# Mutations in a minibinder against a four helix bundle protein

The target is a four helix bundle protein from the Bacteroidota/Chlorobiota group.

Target sequence: MSVFSFERLIAWQKGRELALIIYKTTKQFLKDETFGLTSQMRRCSISIASNLAEGSGRNSYKDKARFSEIAYGSSLELLNQVILCYDFEYLNENEYLLVREKNTEVNMLIDGLYKSQMMKANQYS

Starting binder sequence: MSDDEARELELDALIAQLNYLNHRFMELFAEYERTGSQEVRRQIVDVLRQLGEAKAKIEAAMA

Folding the sequences together gives this model.
């Protein structure tokens, strides 16, 4: 089966899984959200996968790394929002631990990808 | 300096700033989990604001 190149990136695959979890989890949040957490979390979760996919299509490792760093920043913004959801009791402990664990896994995968891309950019620049 | 060279220098600076802010967030987050400090919490909020601004500038420059 033919697939796009970003579909082979583990970081993208896990970012996709995280986005699905965020959409499912936020479905139960109040529609009149005081801080707009639902929309912010969904936007951040999509930003992760979208930037990883965009980077995979760039020719240079320097450009790829730039998109990976953007994706990493979005994953940190999302982590803060997940913590706030727990603080505000929008998530019970089991939901919080699951989402946080998946978010942290994605953070680490993006960081590893970024470091690899920067190493290659320095070798081939 | 060509327009392409100016764009690349701007992007390099913005990416360096984003890299710094990402790592600064991780340092502050670890400290906050250890201490619960309200001062550290305020620093996290400020770092996230700067991170969002840097991301927006990078996205505009790479569009």
């Amino acid at each position: 089966m033919s697939v796009f190149s970003f579909e082979r990136l583990i970081a993208w695959q896990k970012g996709r899984e995280l986005a699905l979890i965020i959409y499912k989890t936020t479905k139960q949040f109040l529609k009149d959200e005081t801080f707009g957490l639902t929309s912010q979390m969904r936007r951040c979760s999509i930003s992760i996968a979208s930037n990883l996919a965009e980077g995979s299509g760039r020719n240079s490792y320097k450009d790829k790394a730039r998109f990976s760093e953007i994706a990493y920043g979005s994953s940190l913004e999302l982590l803060n929002q997940v913590i706030l959801c727990y603080d505000f009791e929008y998530l019970n402990e089991n939901e919080y631990l699951l989402v946080r664990e998946k978010n942290t896994e994605v953070n680490m995968l993006i960081d590893g990808l970024y470091k690899s891309q920067m190493m290659k950019a320095n070798q081939y620049s | 300096m060509s327009d392409d060279e100016a764009r690349e220098l701007e992007l390099d600076a913005l990416i360096a700033q984003l890299n710094y802010l990402n790592h600064r967030f991780m340092e502050l987050f670890a400290e906050y989990e250890r201490t619960g400090s309200q001062e550290v919490r305020r620093q996290i909020v400020d770092v996230l604001r700067q991170l969002g601004e840097a991301k927006a500038k990078i996205e505009a420059a790479m569009a």

All structures and binding outcomes described here are computed rather than measured.

## E8D/L11Y/D12E

In the starting design, the first parent, these three residues on binder helix 1 gather around target R66. E8 and D12 form salt bridges with it, L11 rests against it, and D12 also pairs with target K62.

The mutant ranks lower and is set aside. It has no reliable modelled pose, and the loss cannot be divided among the mutations. Both acids keep their charge, which suggests that side-chain length or bulk matters here.

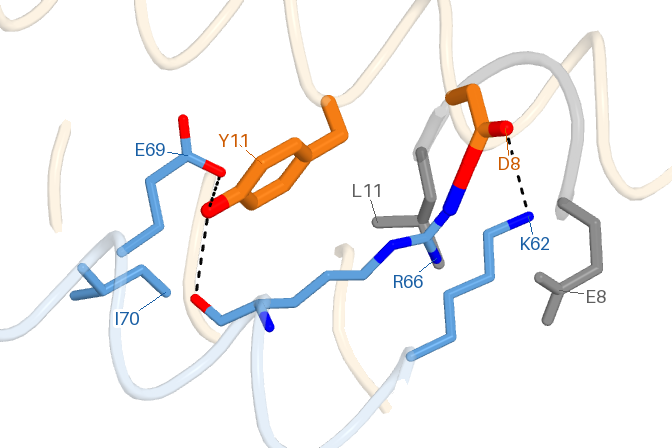
L11Y and E8D near target K62, R66, E69 and I70, with old side chains in gray, new ones in orange and target residues in blue. These views use one predicted model apiece and draw its polar contacts as dashes; only those that persist from model to model count as bonds in the text.

## L11V/N22T

Two β-branched residues enter helix 1. They replace L11, which lies against target R66, and N22, which hydrogen bonds to target E69 and touches target Y72 and L76.

Computed binding goes down, and the parent stays. The mutant's placement is uncertain. Valine and threonine may fall short of the old partners, and both favor helices less than leucine does, but neither mutation is tested alone.

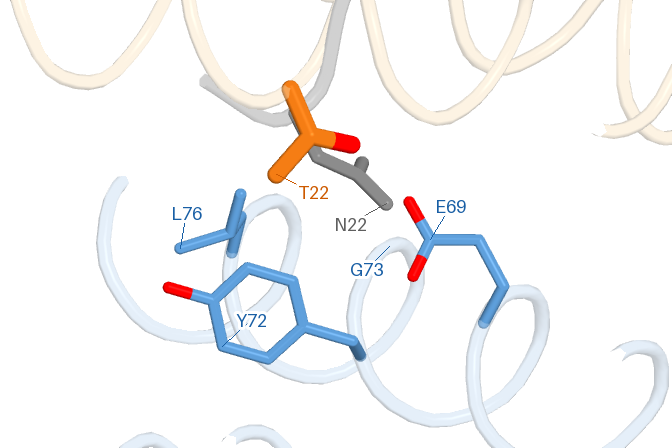
N22T laid onto the parent's pose, beside target E69, Y72, G73 and L76.

## L18H

Binder L18, midway along helix 1, packs against target E69 and I70. With histidine in its place, predicted affinity is lower, so leucine is retained. No trustworthy complex emerges, but a polar ring is plausibly a poor cover for the hydrocarbon side chain of target I70.

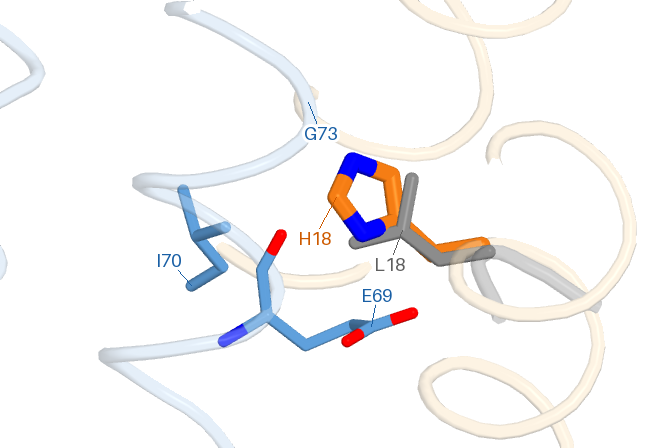
L18H superimposed on the parent's pose, with target E69, I70 and G73.

## D12E

This mutation adds one methylene to binder D12, the helix 1 acid that bridges target K62 and R66.

The mutant is predicted to bind worse and is dropped. Its contacts cannot be assigned with confidence. Negative charge alone is evidently insufficient, and the shorter aspartate may hold its carboxylate at a better distance from the two basic groups.

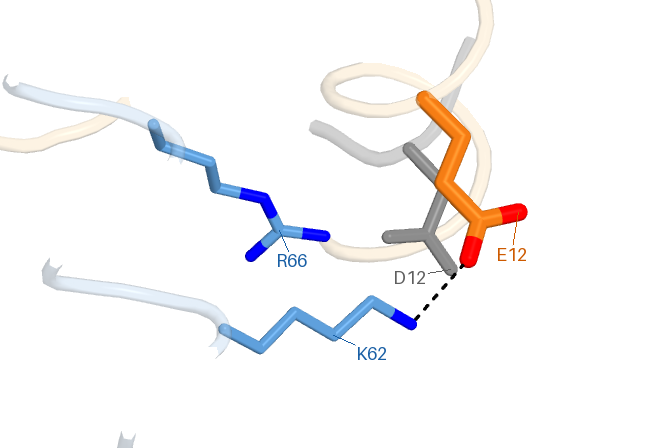
D12E beside target K62 and R66.

## R41P

On binder helix 2, proline replaces R41, which hydrogen bonds to target N80. The mutant ranks below the parent, which is kept, and gives no dependable pose. Proline cannot donate that hydrogen bond and also lacks the backbone NH used within a helix, so either the contact or the fold could suffer.

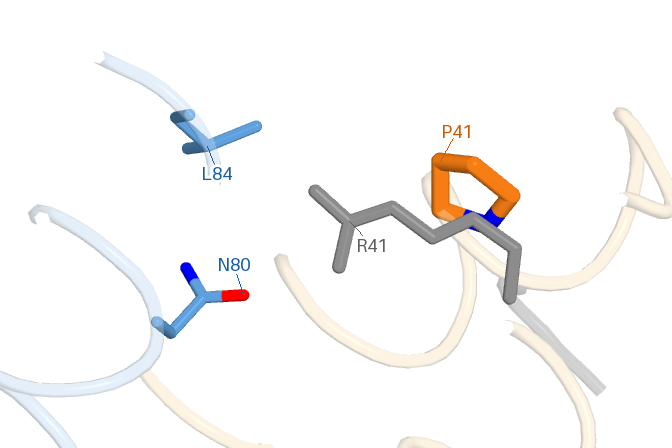
R41P with target N80 and L84.

## L18F/G52L

Both helices receive a larger residue. Binder L18 sits against target E69 and I70, while G52, on helix 2, only grazes target E77.

Predicted affinity is lower, and neither mutation is carried forward. The binding mode is unresolved. Added bulk might crowd the interface or the space between the binder's helices, though either position could be responsible.

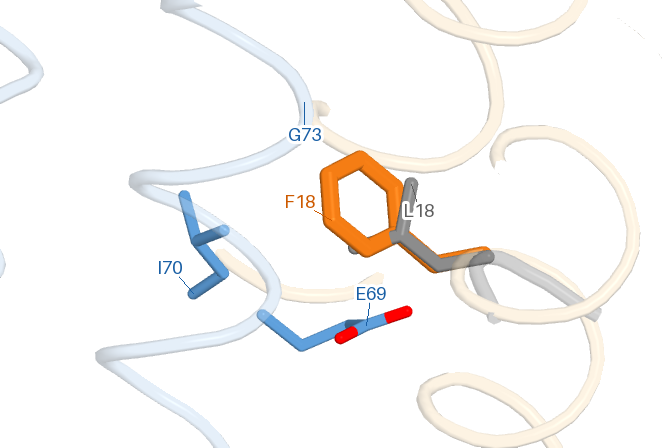
L18F overlaid on the parent's pose, near target E69, I70 and G73.

## E33I

Near the end of helix 1, binder E33 forms a salt bridge with target R100. When it becomes isoleucine, computed binding goes down, so glutamate stays. Although the mutant cannot be placed reliably, a likely cause is that a nonpolar side chain offers the arginine no countercharge.

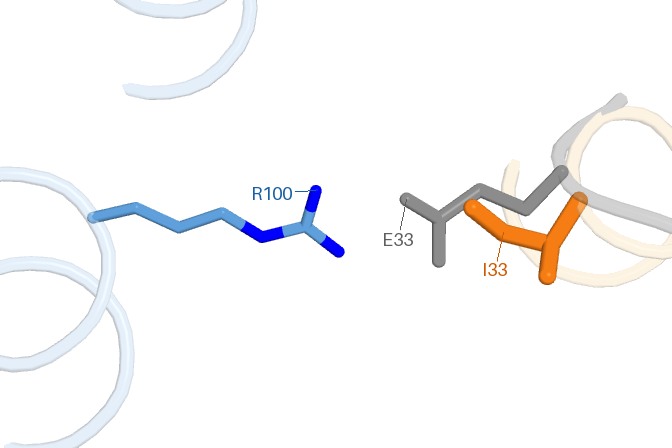
E33I laid onto the parent's pose, opposite target R100.

## I15F

Phenylalanine replaces binder I15, a helix 1 residue that leans on target R66.

The mutant is predicted to bind far better and becomes the parent. F15 keeps the contact with target R66 and extends to E69 and I70. Elsewhere, binder K55 loses touch with target I70, and binder M62 with target R66. The gain probably comes from reaching surface that the shorter, β-branched isoleucine cannot.

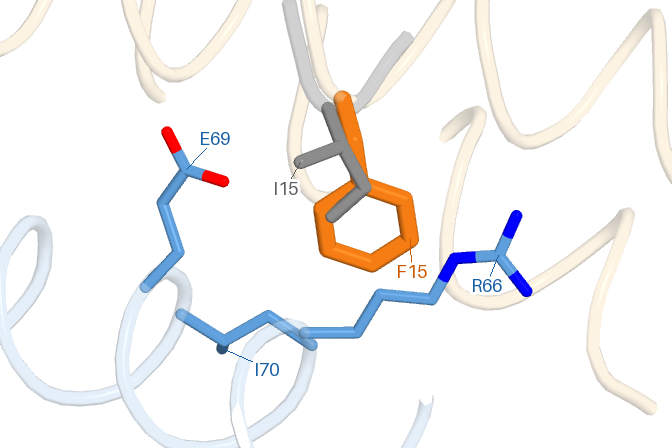
I15F among target R66, E69 and I70.

## E8L

In the new parent, binder E8 on helix 1 forms salt bridges with both target K62 and R66. Leucine removes its charge.

Computed binding falls sharply, and E8 is retained. No convincing pose is found for the mutant. Leucine can make neither salt bridge, so the result suggests that this basic patch needs an acid here in addition to binder D12.

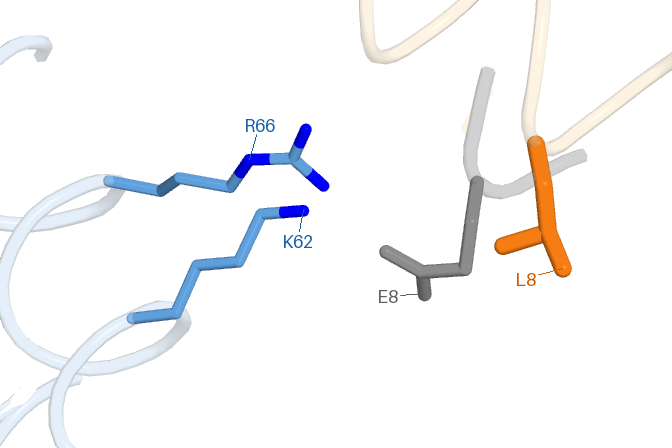
E8L next to target K62 and R66.

## N19R/V45A

Binder N19, on helix 1, touches and hydrogen bonds to target E69. V45, on helix 2, has no consistent contact with the target.

This mutant ranks higher, and both mutations pass into the parent. R19 still lies along target E69, now forming a salt bridge with it, and hydrogen bonds to target Y114. A45 makes no steady contact either. Arginine's charge and reach offer the more visible explanation, but its effect is not separated from that of V45A.

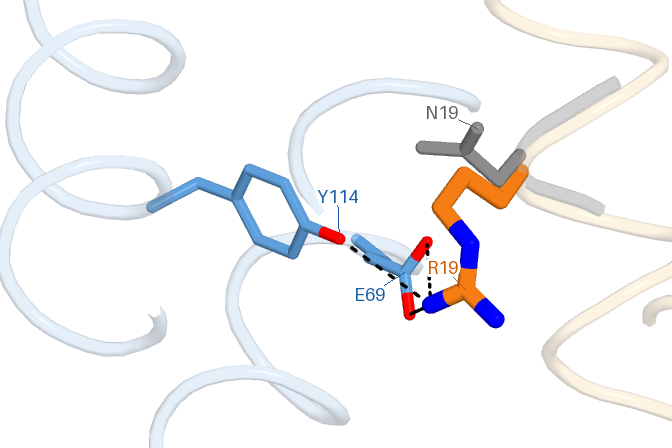
N19R with target E69 and Y114.

## M26E

Glutamate takes the place of binder M26, which rests on target L76 from helix 1.

Predicted affinity is lower, leaving the parent unchanged. E26 contacts target Y72 instead and hydrogen bonds to it. Meanwhile, binder R19 stops packing against target E69, and binder N22 loses its hydrogen bond to that residue's backbone. The new polar contact apparently does not repay these losses and the missing hydrophobic contact with L76.

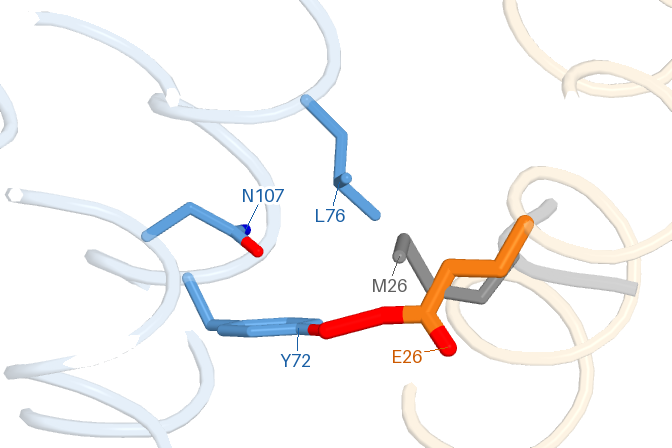
M26E near target Y72, L76 and N107.

## K55Y

From helix 2, binder K55 hydrogen bonds to target S74 and forms a salt bridge with target E77. The tyrosine mutant ranks far lower and is discarded.

Y55 lies against target I70 and G73 and hydrogen bonds to the backbone of S74, but the salt bridge is gone. Binder L51 also loses target G73 and E77, and binder N22 its bond to the target E69 backbone, although binder F25 gains contact with target N80. The ring probably both leaves E77 without its charged partner and disturbs the neighboring fit.

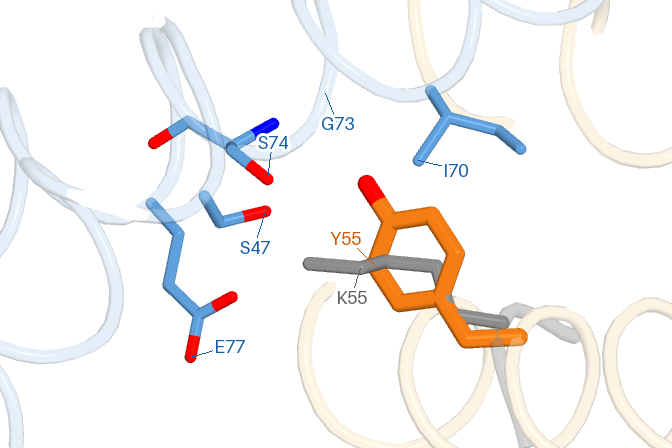
K55Y beside target S47, I70, G73, S74 and E77.

## L11D

This mutation puts an acid on helix 1 in place of binder L11, which packs against target R66.

The mutant is predicted to bind worse, so L11 remains. Despite their opposite charges, D11 scarcely reaches the arginine. Binder F15 loses contact with target E69, while binder N22 gains a hydrogen bond to it. With binder E8 and D12 already nearby, position 11 seems more useful as nonpolar support for the arginine's long side chain.

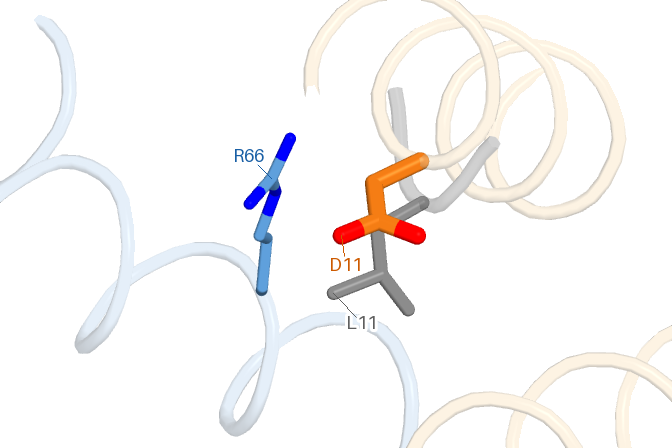
L11D opposite target R66.

## F15Q

The ring of binder F15 spans target R66, E69 and I70. Glutamine replaces it with a flexible chain ending in an amide.

Computed binding goes up greatly, and this mutant becomes the parent. Q15 both packs against target R66 and hydrogen bonds to it. Binder N22 gains a hydrogen bond to target E69, binder K55 regains target I70, and binder R19 exchanges its hydrogen bond to target Y114 for packing. Glutamine likely keeps the advantage of reach over isoleucine while adding a polar bond and giving its neighbors room to settle.

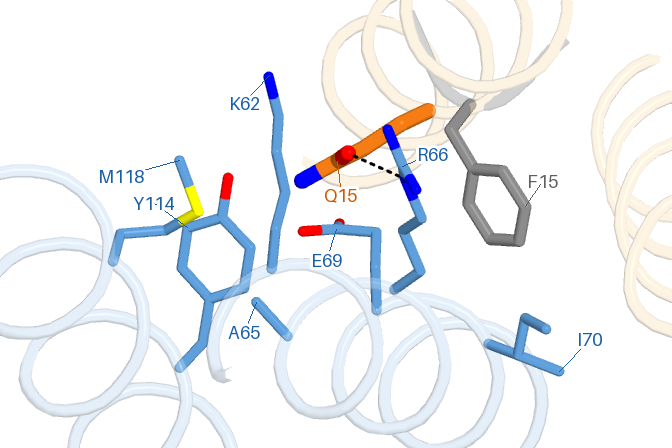
F15Q amid target residues including R66, E69, I70 and Y114.

## L11Y/K55I

On helix 1, binder L11 touches target R66. On helix 2, K55 now runs across target I70 and G73, hydrogen bonds to S74 and pairs with E77.

Predicted affinity is much lower, and the parent stands. The mutant has no credible pose. Isoleucine can make neither of lysine's polar interactions, which fits the K55Y result, but L11Y may contribute as well.

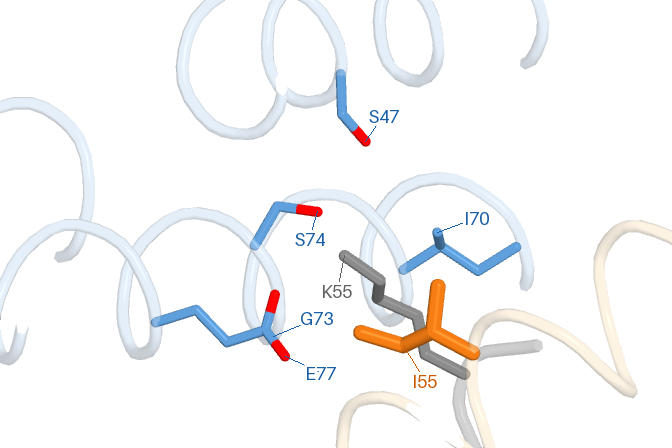
K55I with target S47, I70, G73, S74 and E77.

## E5D/F29L/L51I

Binder E5, early in helix 1, has no lasting target contact. Further along, F29 packs against target L79, I83 and R100, and on helix 2, L51 meets target G73 and E77.

The mutant is predicted to bind better, and all three mutations are carried forward. D5 still has no steady partner, L29 keeps target L79 and I83, and I51 keeps only target G73. Binder Q15 gains a hydrogen bond to target Y114, while binder R19 approaches the like-charged target K115 and binder I58 loses target R66. These mixed changes do not clearly explain the gain, and no single mutation can be credited.

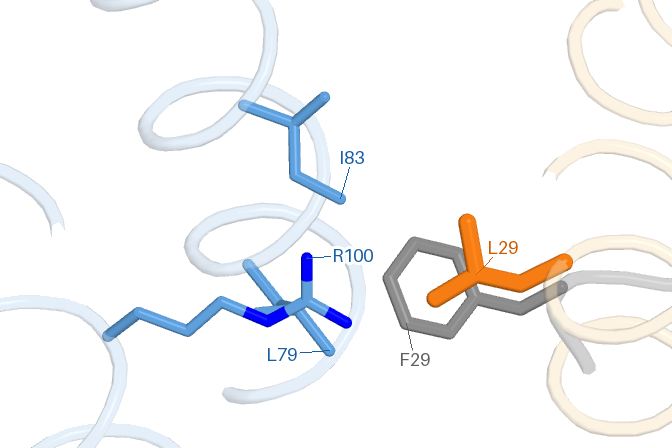
F29L near target L79, I83 and R100.

## N22R

Arginine replaces binder N22, which hydrogen bonds to both the backbone and side chain of target E69 and touches target Y72 and L76.

The mutant ranks lower and is not kept. R22 retains target Y72 and forms a salt bridge with target D111, but gives up E69 and L76. Binder L18 also loses target I70, and binder M26 loses target L76. Although binder R19 is no longer close to target K115, the compact asparagine appears to serve this central site better than a long, charged chain.

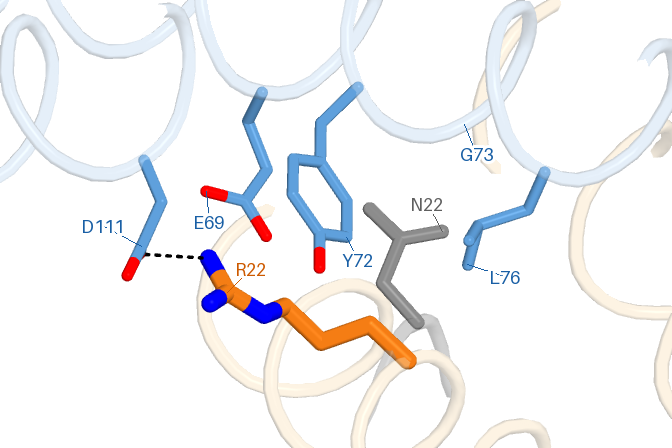
N22R among target E69, Y72, G73, L76 and D111.

## Q15F

Phenylalanine returns to binder position 15, where glutamine now lies against target R66 and hydrogen bonds to both R66 and Y114.

Computed binding drops steeply, so Q15 stays. F15 contacts target R66 and I70 but makes neither hydrogen bond. Binder N22 loses its bond to the target E69 backbone, and binder I51 loses target G73. Binder E8 gains a salt bridge with target K62 and escapes the like charge of target D63, evidently without making up the difference. This supports the inference that the amide is worth more here than aromatic bulk.

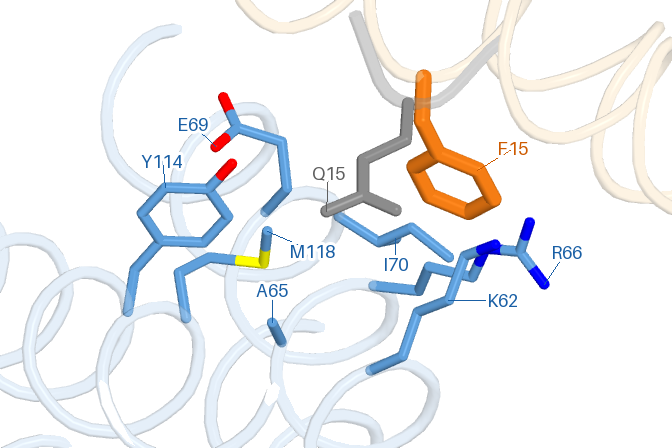
Q15F amid target residues including R66, E69, I70 and Y114.

## E5D/I15Q/N19R/F29L/V45A/L51I in combination

The best design of the series carries these six mutations and ranks far higher than the start. Its interface is modelled with confidence.

Final binder sequence: MSDDDARELELDALQAQLRYLNHRFMELLAEYERTGSQEVRRQIADVLRQIGEAKAKIEAAMA

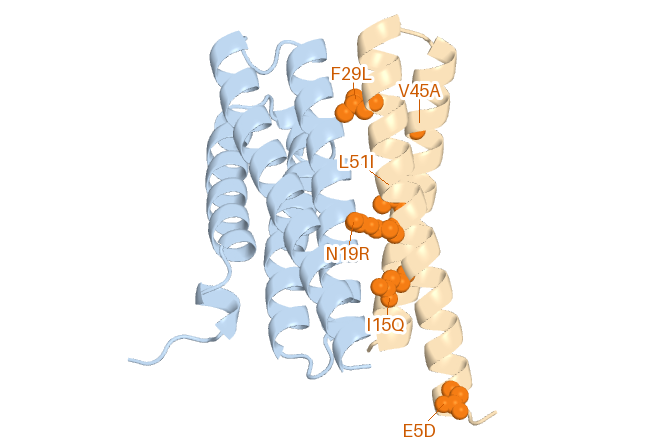
The whole final complex, with the target in pale blue, the binder in pale orange and side chains that differ from the start as orange spheres.

## What this target wants from a binder

At the basic patch of target K62 and R66, the predictions favor glutamate at binder position 8, aspartate at 12 and a nonpolar leucine at 11. At position 15 they strongly favor reach combined with hydrogen bonding: glutamine ranks above phenylalanine, which ranks above isoleucine.

Around target E69, I70, Y72 and L76, the preferred binder has hydrophobic L18 and M26 flanking a compact, hydrogen-bonding N22. Binder R19 forms salt bridges with target E69 and D111 in the final model, although its predicted benefit is seen only together with V45A. Binder L29, against target L79 and I83, and binder I51, against target G73, likewise have support only as part of a combination.

The predictions also strongly favor lysine at binder position 55, facing target S74 and E77. They support keeping binder E33 opposite target R100 and binder R41 beside target N80, though the latter is compared only with proline.

The changes most costly to computed binding remove the charge at binder position 8 or 55, or the amide at 15. The predictions also argue against lengthening D12, placing acids at 11 or 26, histidine at 18 or proline at 41, and gaining a new polar contact at 22 or 26 at the expense of the surrounding packing.